Engineer: How does a small binder grip a surface where hydrophobic side chains lie among charged and polar ones? That is the problem at this site on a lipid/polyisoprenoid-binding YceI-like domain-containing protein from Gammaproteobacteria.

The target is: MKKLLLILATTSCFASAANWQLNPEQSSLNFVSIKNTTVAETHQFSNLSGSWSDQGLVKIQIPVSSLETNIPIRNQRMLDFVLKAKQYTEITAQAEIKPDTIATLAVSKSMVITLPITVSIAGESTTLMANIRVLKLNASTIQASTESPLILNVDSANLTAGVDKLQQLAQLNDISKVVPVTFSVNFSTEI

The starting minibinder, of 65 residues, is: SIRILSINFGEDKVIFKIDGNKIHVYYYDKDGELYPFVIEAELDESLSDEELKKVLREKLREKLV

Co-folded model of the target and the binder:
Amino acid sequence: MKKLLLILATTSCFASAANWQLNPEQSSLNFVSIKNTTVAETHQFSNLSGSWSDQGLVKIQIPVSSLETNIPIRNQRMLDFVLKAKQYTEITAQAEIKPDTIATLAVSKSMVITLPITVSIAGESTTLMANIRVLKLNASTIQASTESPLILNVDSANLTAGVDKLQQLAQLNDISKVVPVTFSVNFSTEI
Amino acid sequence: SIRILSINFGEDKVIFKIDGNKIHVYYYDKDGELYPFVIEAELDESLSDEELKKVLREKLREKLV
Repeated sequence: MKKLLLILATTSCFASAANWQLNPEQSSLNFVSIKNTTVAETHQFSNLSGSWSDQGLVKIQIPVSSLETNIPIRNQRMLDFVLKAKQYTEITAQAEIKPDTIATLAVSKSMVITLPITVSIAGESTTLMANIRVLKLNASTIQASTESPLILNVDSANLTAGVDKLQQLAQLNDISKVVPVTFSVNFSTEI
Repeated sequence: SIRILSINFGEDKVIFKIDGNKIHVYYYDKDGELYPFVIEAELDESLSDEELKKVLREKLREKLV
């Protein structure tokens, strides 16, 4: 009697949650200042860094020193009075996106996620609801961008005093307390 | 032709060098620190210096925020 040894091979499917790193050269953030009702200017932050953990934590750091408004005195005044750059070297943003949320997203396809983003500016925190388009560029690269602009309110973000100082120094009568924000960030992972 | 105009802006001093549609701004703060930049705008060449200073003052205000 030959004993037939039945080896039951169980195939474990690893759903590996990847750790993703932000690519600074493929990432940018813009915001808009609006004055005299109809005058709008776009300004930039760059040199972003960040991570998306396998537990779903997204952390983004924005060095305040990367602020570019194309006007040196405006850069300096925003750093000094709004961003308080002597005390706070970074703007930070946090969100939660579970890795499973994008697990079924195919290469060259995108989806929109609606989520809260907590932003810390000059030691003050605020939470904004965001519509983010996530595009899977390839197996190891995703792009996340604002599907619609974020709307930052100066007063609800506790930036009133700094913005009032800018307005005073500029001798400007009318400045919008509404700041539209757009970004595009690139995350990559090691395979 | 190039026009050069100066204004007082509170305690600050501002010199404008107008070259076509480019307004070169030399912004001197109260401590004498220089912040140069450019404003692009179409200006009416027929404006007097005093009329032009009023236009430049408003454009400057918009650029400082």

Analyst: Every structure and binding effect here is a computed prediction, with nothing measured. Each step is compared with the reference, the best design up to that point.

Engineer: Take E58Q/R61D/E62D, in the binder's helix. E58 and E62 hydrogen-bond to target N36, E62 also meets K35 and V39, and R61 bonds to the backbone of target Q171.

Analyst: This is expected to reduce affinity sharply. No reliable binding geometry emerges, so the loss cannot be traced to any one substitution.

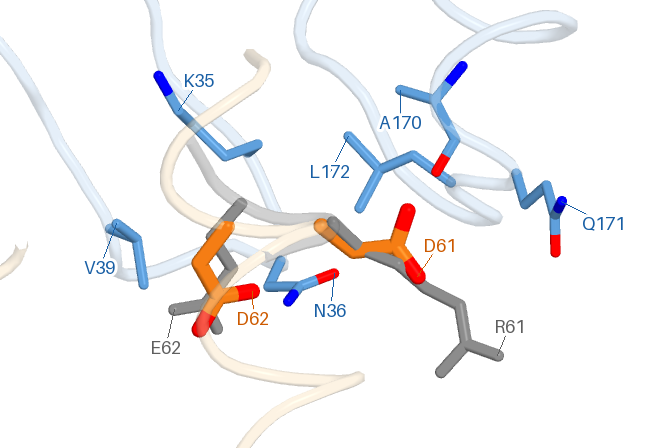
E62D and R61D overlaid on the reference pose near target K35, N36 and Q171, with old side chains gray, new ones orange and target residues blue. Here and below, any dashes link polar atoms that lie close in one sampled model; only those that persist from model to model count as bonds in the text.

Engineer: What about V65Y? The binder's terminal valine touches target L172 and I175, while its backbone hydrogen-bonds to K35 and R74.

Analyst: It is predicted to be very harmful, and the binder's placement becomes uncertain. Possibly this hydrophobic spot offers no partner for tyrosine's hydroxyl.

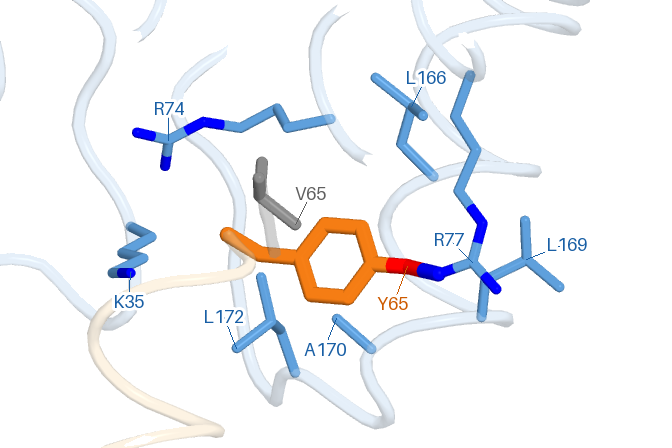
V65Y with target K35, R74, L166 and L172.

Engineer: Next is F9W/E58Q/K63S. F9, on the first strand, rests against target A170 and Q171, and E58 bonds to N36. The helix residue K63 forms a salt bridge with target E41, touches I71 and bonds to R74 through its backbone.

Analyst: Affinity is expected to be much reduced. Losing the salt bridge could contribute, but there is no dependable model of the complex to show it.

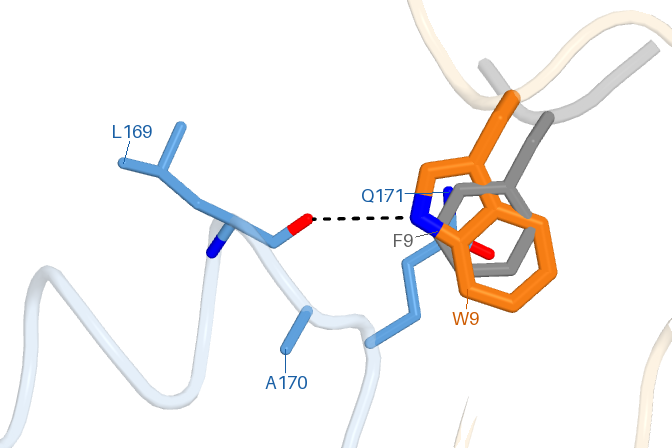
F9W beside target L169, A170 and Q171.

Engineer: And D12Y/Y27D/V65Y? On the binder's strands, D12 pairs with target R77 and Y27 lies against I73. V65 sits by target L172 and I175.

Analyst: The set is predicted to be severely harmful, with no clear docking. V65Y does that alone, so we learn little about the other two.

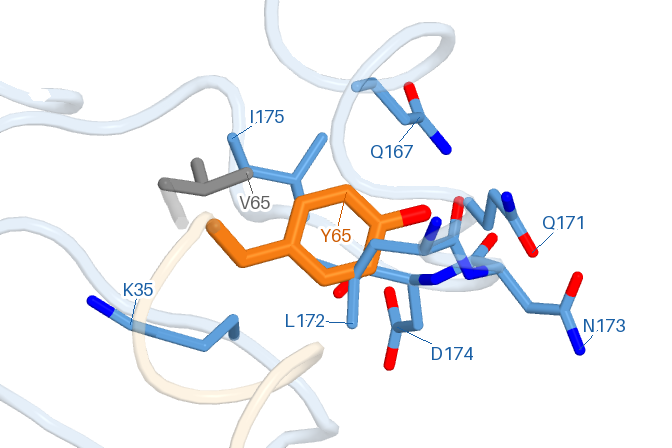
V65Y overlaid on the reference pose near target K35, L172 and I175.

Engineer: How does F9Q/E58L/K63D fare? F9 contacts target A170 and Q171, E58 bonds to N36, and K63 pairs with E41.

Analyst: A large reduction in affinity is expected, and the interface is unresolved. Aspartate at 63 might repel target E41, while glutamine at 9 gives up an aromatic surface.

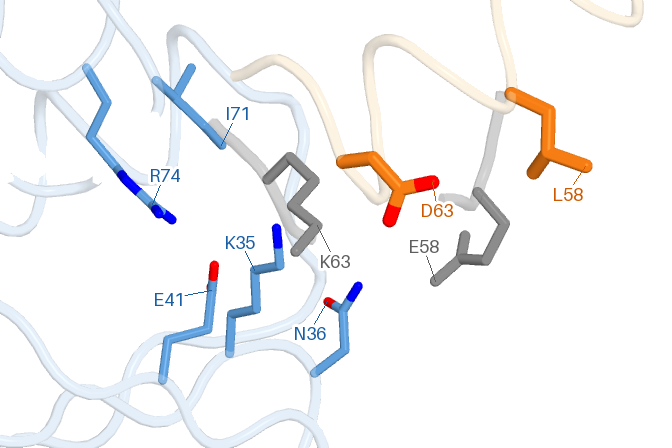
K63D and E58L with target N36, E41, I71 and R74.

Engineer: Consider E58Q/K63G/L64F. Besides the binder's partners for target N36 and E41, it changes L64, which touches target A170.

Analyst: This is predicted to be harmful, though less so than the earlier steps. The new contacts are uncertain, but glycine cannot form the salt bridge and may loosen the helix. The starting design remains the reference.

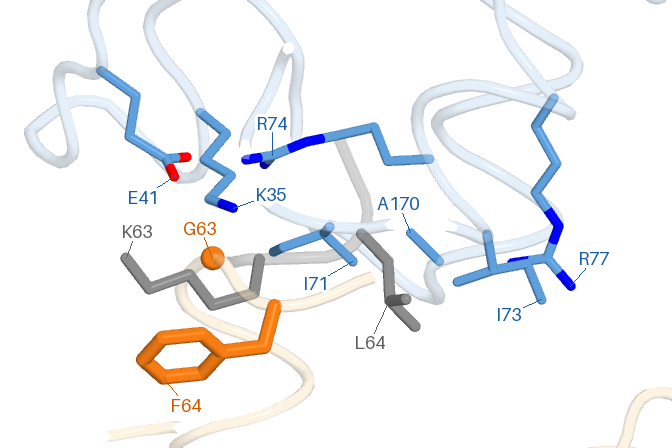
K63G and L64F near target E41, I71, R74 and A170.

Engineer: What about V65F, again replacing the valine next to target L172 and I175?

Analyst: It is expected to enhance affinity, and it becomes the reference. F65 keeps those neighbors and also lies against target S33, K35, V163, L166 and Q167, although binder E62 loses some contact with N36. The ring probably fills a largely hydrophobic pocket that valine only partly occupies. Tyrosine differs only by its hydroxyl, which suggests that the pocket accepts a ring but not that polar extension.

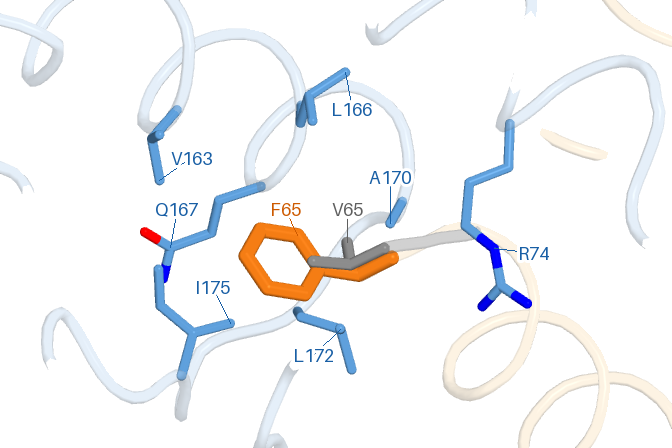
V65F among target V163, L166, Q167, L172 and I175.

Engineer: Next comes D12S, at the second-strand aspartate that pairs with target R77.

Analyst: That substitution alone is predicted to be very harmful, leaving no trustworthy bound arrangement. Serine is shorter and neutral, so the likely cause is the missing salt bridge.

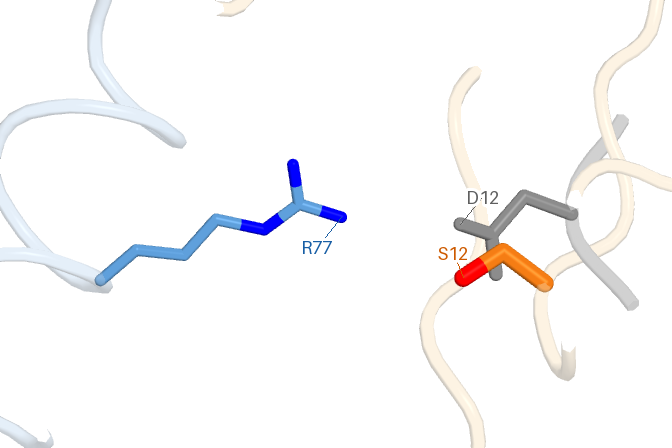
D12S beside target R77.

Engineer: And E62H/K63V/L64S? At this end of the helix, E62 meets target K35, N36 and V39, K63 meets E41, I71 and R74, and L64 meets A170.

Analyst: Together they are expected to reduce affinity greatly, and the binder cannot be placed with certainty. A charge pair and a hydrophobic side chain go at once, and either might matter.

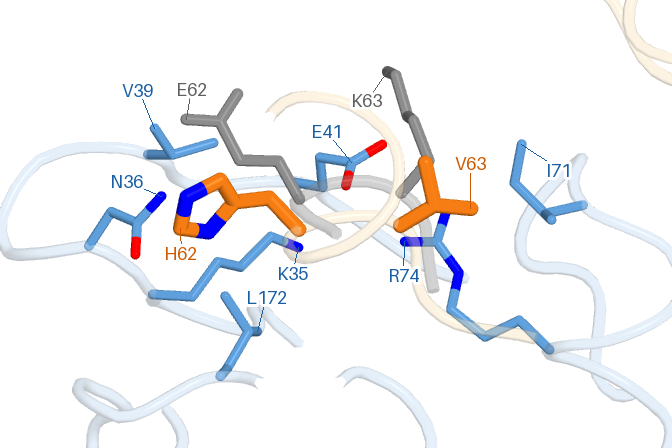
E62H and K63V overlaid on the reference pose near target N36, V39, E41 and I71.

Engineer: Take K13P/Y26P/F65V. The strand residues K13 and Y26 have no lasting contact with the target, while F65 occupies the pocket by target L166 and I175.

Analyst: This step is predicted to be highly harmful, with no convincing complex. Besides the loss of the ring, the prolines may damage the binder's sheet, since they lack the backbone NH used in strand pairing.

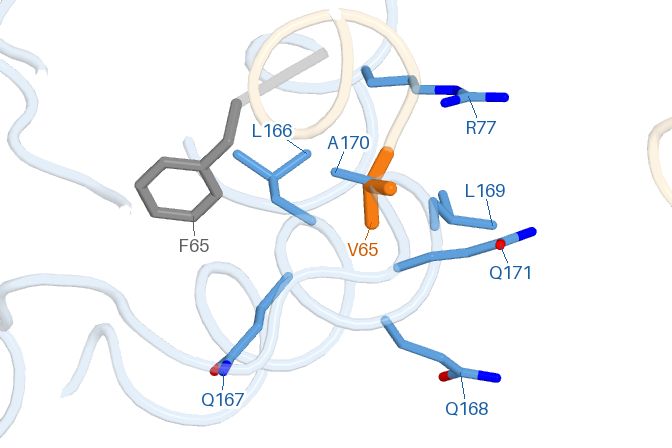
F65V overlaid on the reference pose near target L166, Q167 and A170.

Engineer: How about F9M/Y35F/F37I? F9 touches target A170 and Q171. On the binder's fourth strand, Y35 covers target P72 and I73, and F37 covers I71 and P72.

Analyst: Much reduced affinity is the expectation, and the binding mode is unclear. All the replacements are hydrophobic, so shape or the Y35 hydroxyl may matter, though the effects cannot be separated.

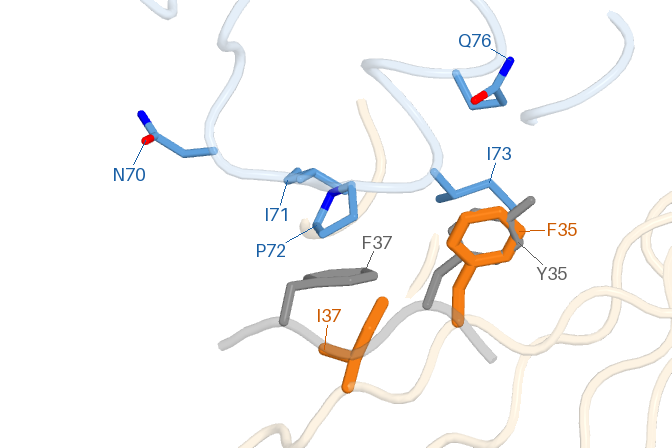
Y35F and F37I with target I71, P72, I73 and Q76.

Engineer: Next is Y27F/E45L/E62L. Y27 touches target I73, and E45, in a loop, has no consistent partner. E62 hydrogen-bonds to target K35 and N36 and lies against V39.

Analyst: This is expected to enhance affinity greatly, and all three join the reference. F27 contacts target R77 as well as I73. L62 keeps the backbone bond to target K35 and nestles against K35, N36 and V39. Binder Y35 now reaches target Q76, while L45 remains without a partner. Nonpolar side chains may suit the carbon-rich stems of the target's arginine and lysine, but no single substitution can take the credit.

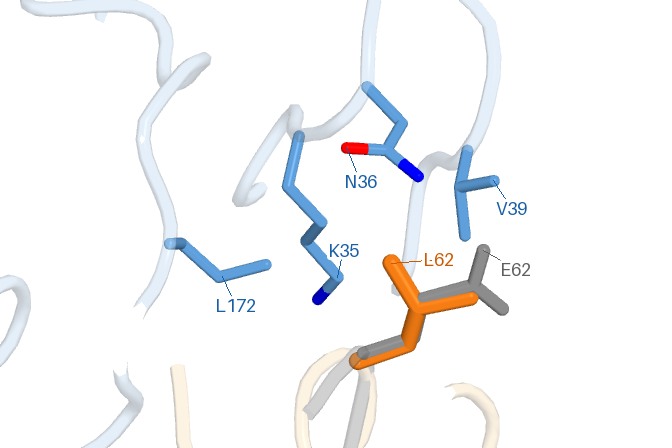
E62L with target K35, N36, V39 and L172.

Engineer: What of P36Y/E58L/K63D? Binder P36, on the fourth strand, only grazes target P72. E58 bonds to target N36, and K63 pairs with E41.

Analyst: It is predicted to be strongly harmful, and no contacts can be assigned reliably. Repulsion between D63 and target E41 is again plausible, but E58L accompanies K63D both times.

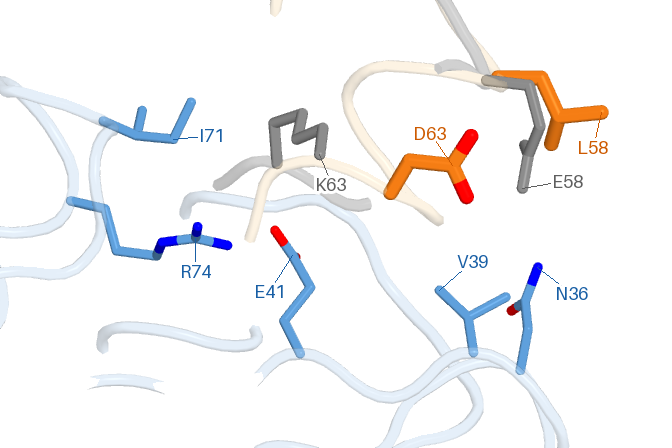
K63D and E58L overlaid on the reference pose near target N36, E41 and R74.

Engineer: And K13Y/E33K/R61Q? Binder K13 and E33 sit on strands without steadily touching the target. In the reference, R61 lies against target Q171 and L172.

Analyst: The combination is predicted to be helpful and is carried forward. Q61 keeps both contacts and hydrogen-bonds to the backbone of target Q171, while Y13 and K33 find no regular partners. Arginine makes that same bond in the starting design, so the contacts do not clearly explain the gain.

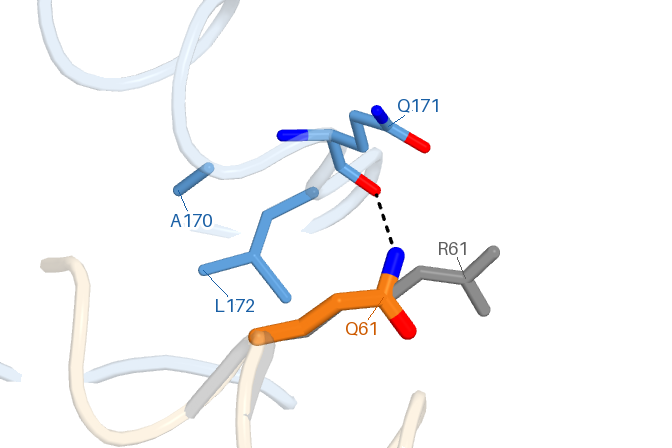
R61Q beside target A170, Q171 and L172.

Engineer: Consider Y26D/Q61R/F65V. Y26 has no stable target contact, Q61 meets target Q171 and L172, and F65 sits in the pocket, its backbone bonded to target S33, K35 and R74.

Analyst: This is expected to reduce affinity, so the reference stands. R61 makes the same contacts as glutamine, D26 makes no steady ones, and binder E58 regains a bond to target N36. V65, however, loses target S33, V163, L166 and Q167. The emptier pocket is the likeliest cause, in line with the result for V65F alone.

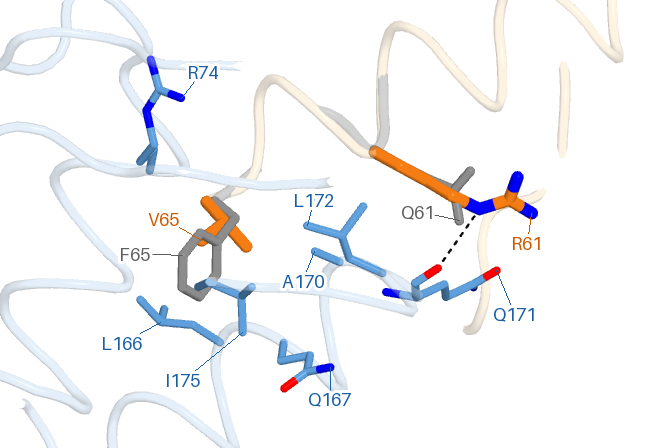
F65V and Q61R with target L166, Q167, Q171, L172 and I175.

Engineer: Which design comes out best overall?

Analyst: The one carrying K13Y/Y27F/E33K/E45L/R61Q/E62L/V65F. That set is expected to enhance affinity greatly over the start, and its interface is modelled with confidence.

Its sequence is: SIRILSINFGEDYVIFKIDGNKIHVYFYDKDGKLYPFVIEAELDLSLSDEELKKVLREKLQLKLF

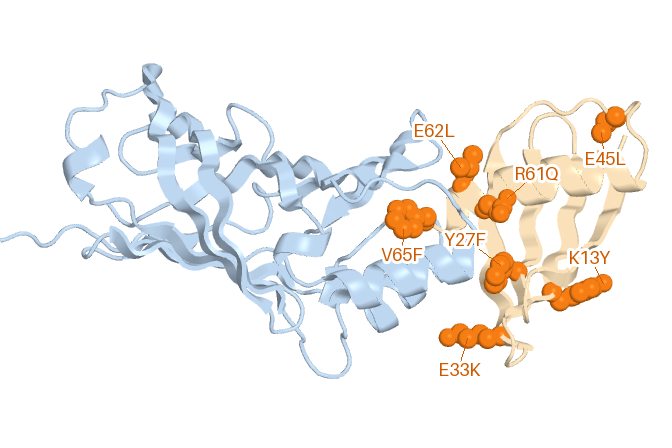
The whole final complex, with the target pale blue, the binder pale orange and side chains that differ from the start as orange spheres.

Engineer: So what does this target want from a binder?

Analyst: The predictions favor phenylalanine at binder position 65, in the pocket lined by target V163, L166, L172 and I175, and aspartate at 12, opposite target R77. Single substitutions support both.

The other preferences rest on combined changes and are less certain. They favor lysine at 63 against target E41, aromatic rings at 27, 35 and 37 over target I71, P72 and I73, and binder F9 and L64 against target A170. Leucine at 62 suits the patch by target V39, and glutamine at 61 can bond to the backbone of target Q171.

The predictions argue against tyrosine or a return to valine at 65, and against serine at 12. More tentatively, they discourage removing or reversing the charge at 63 and putting proline in the strands.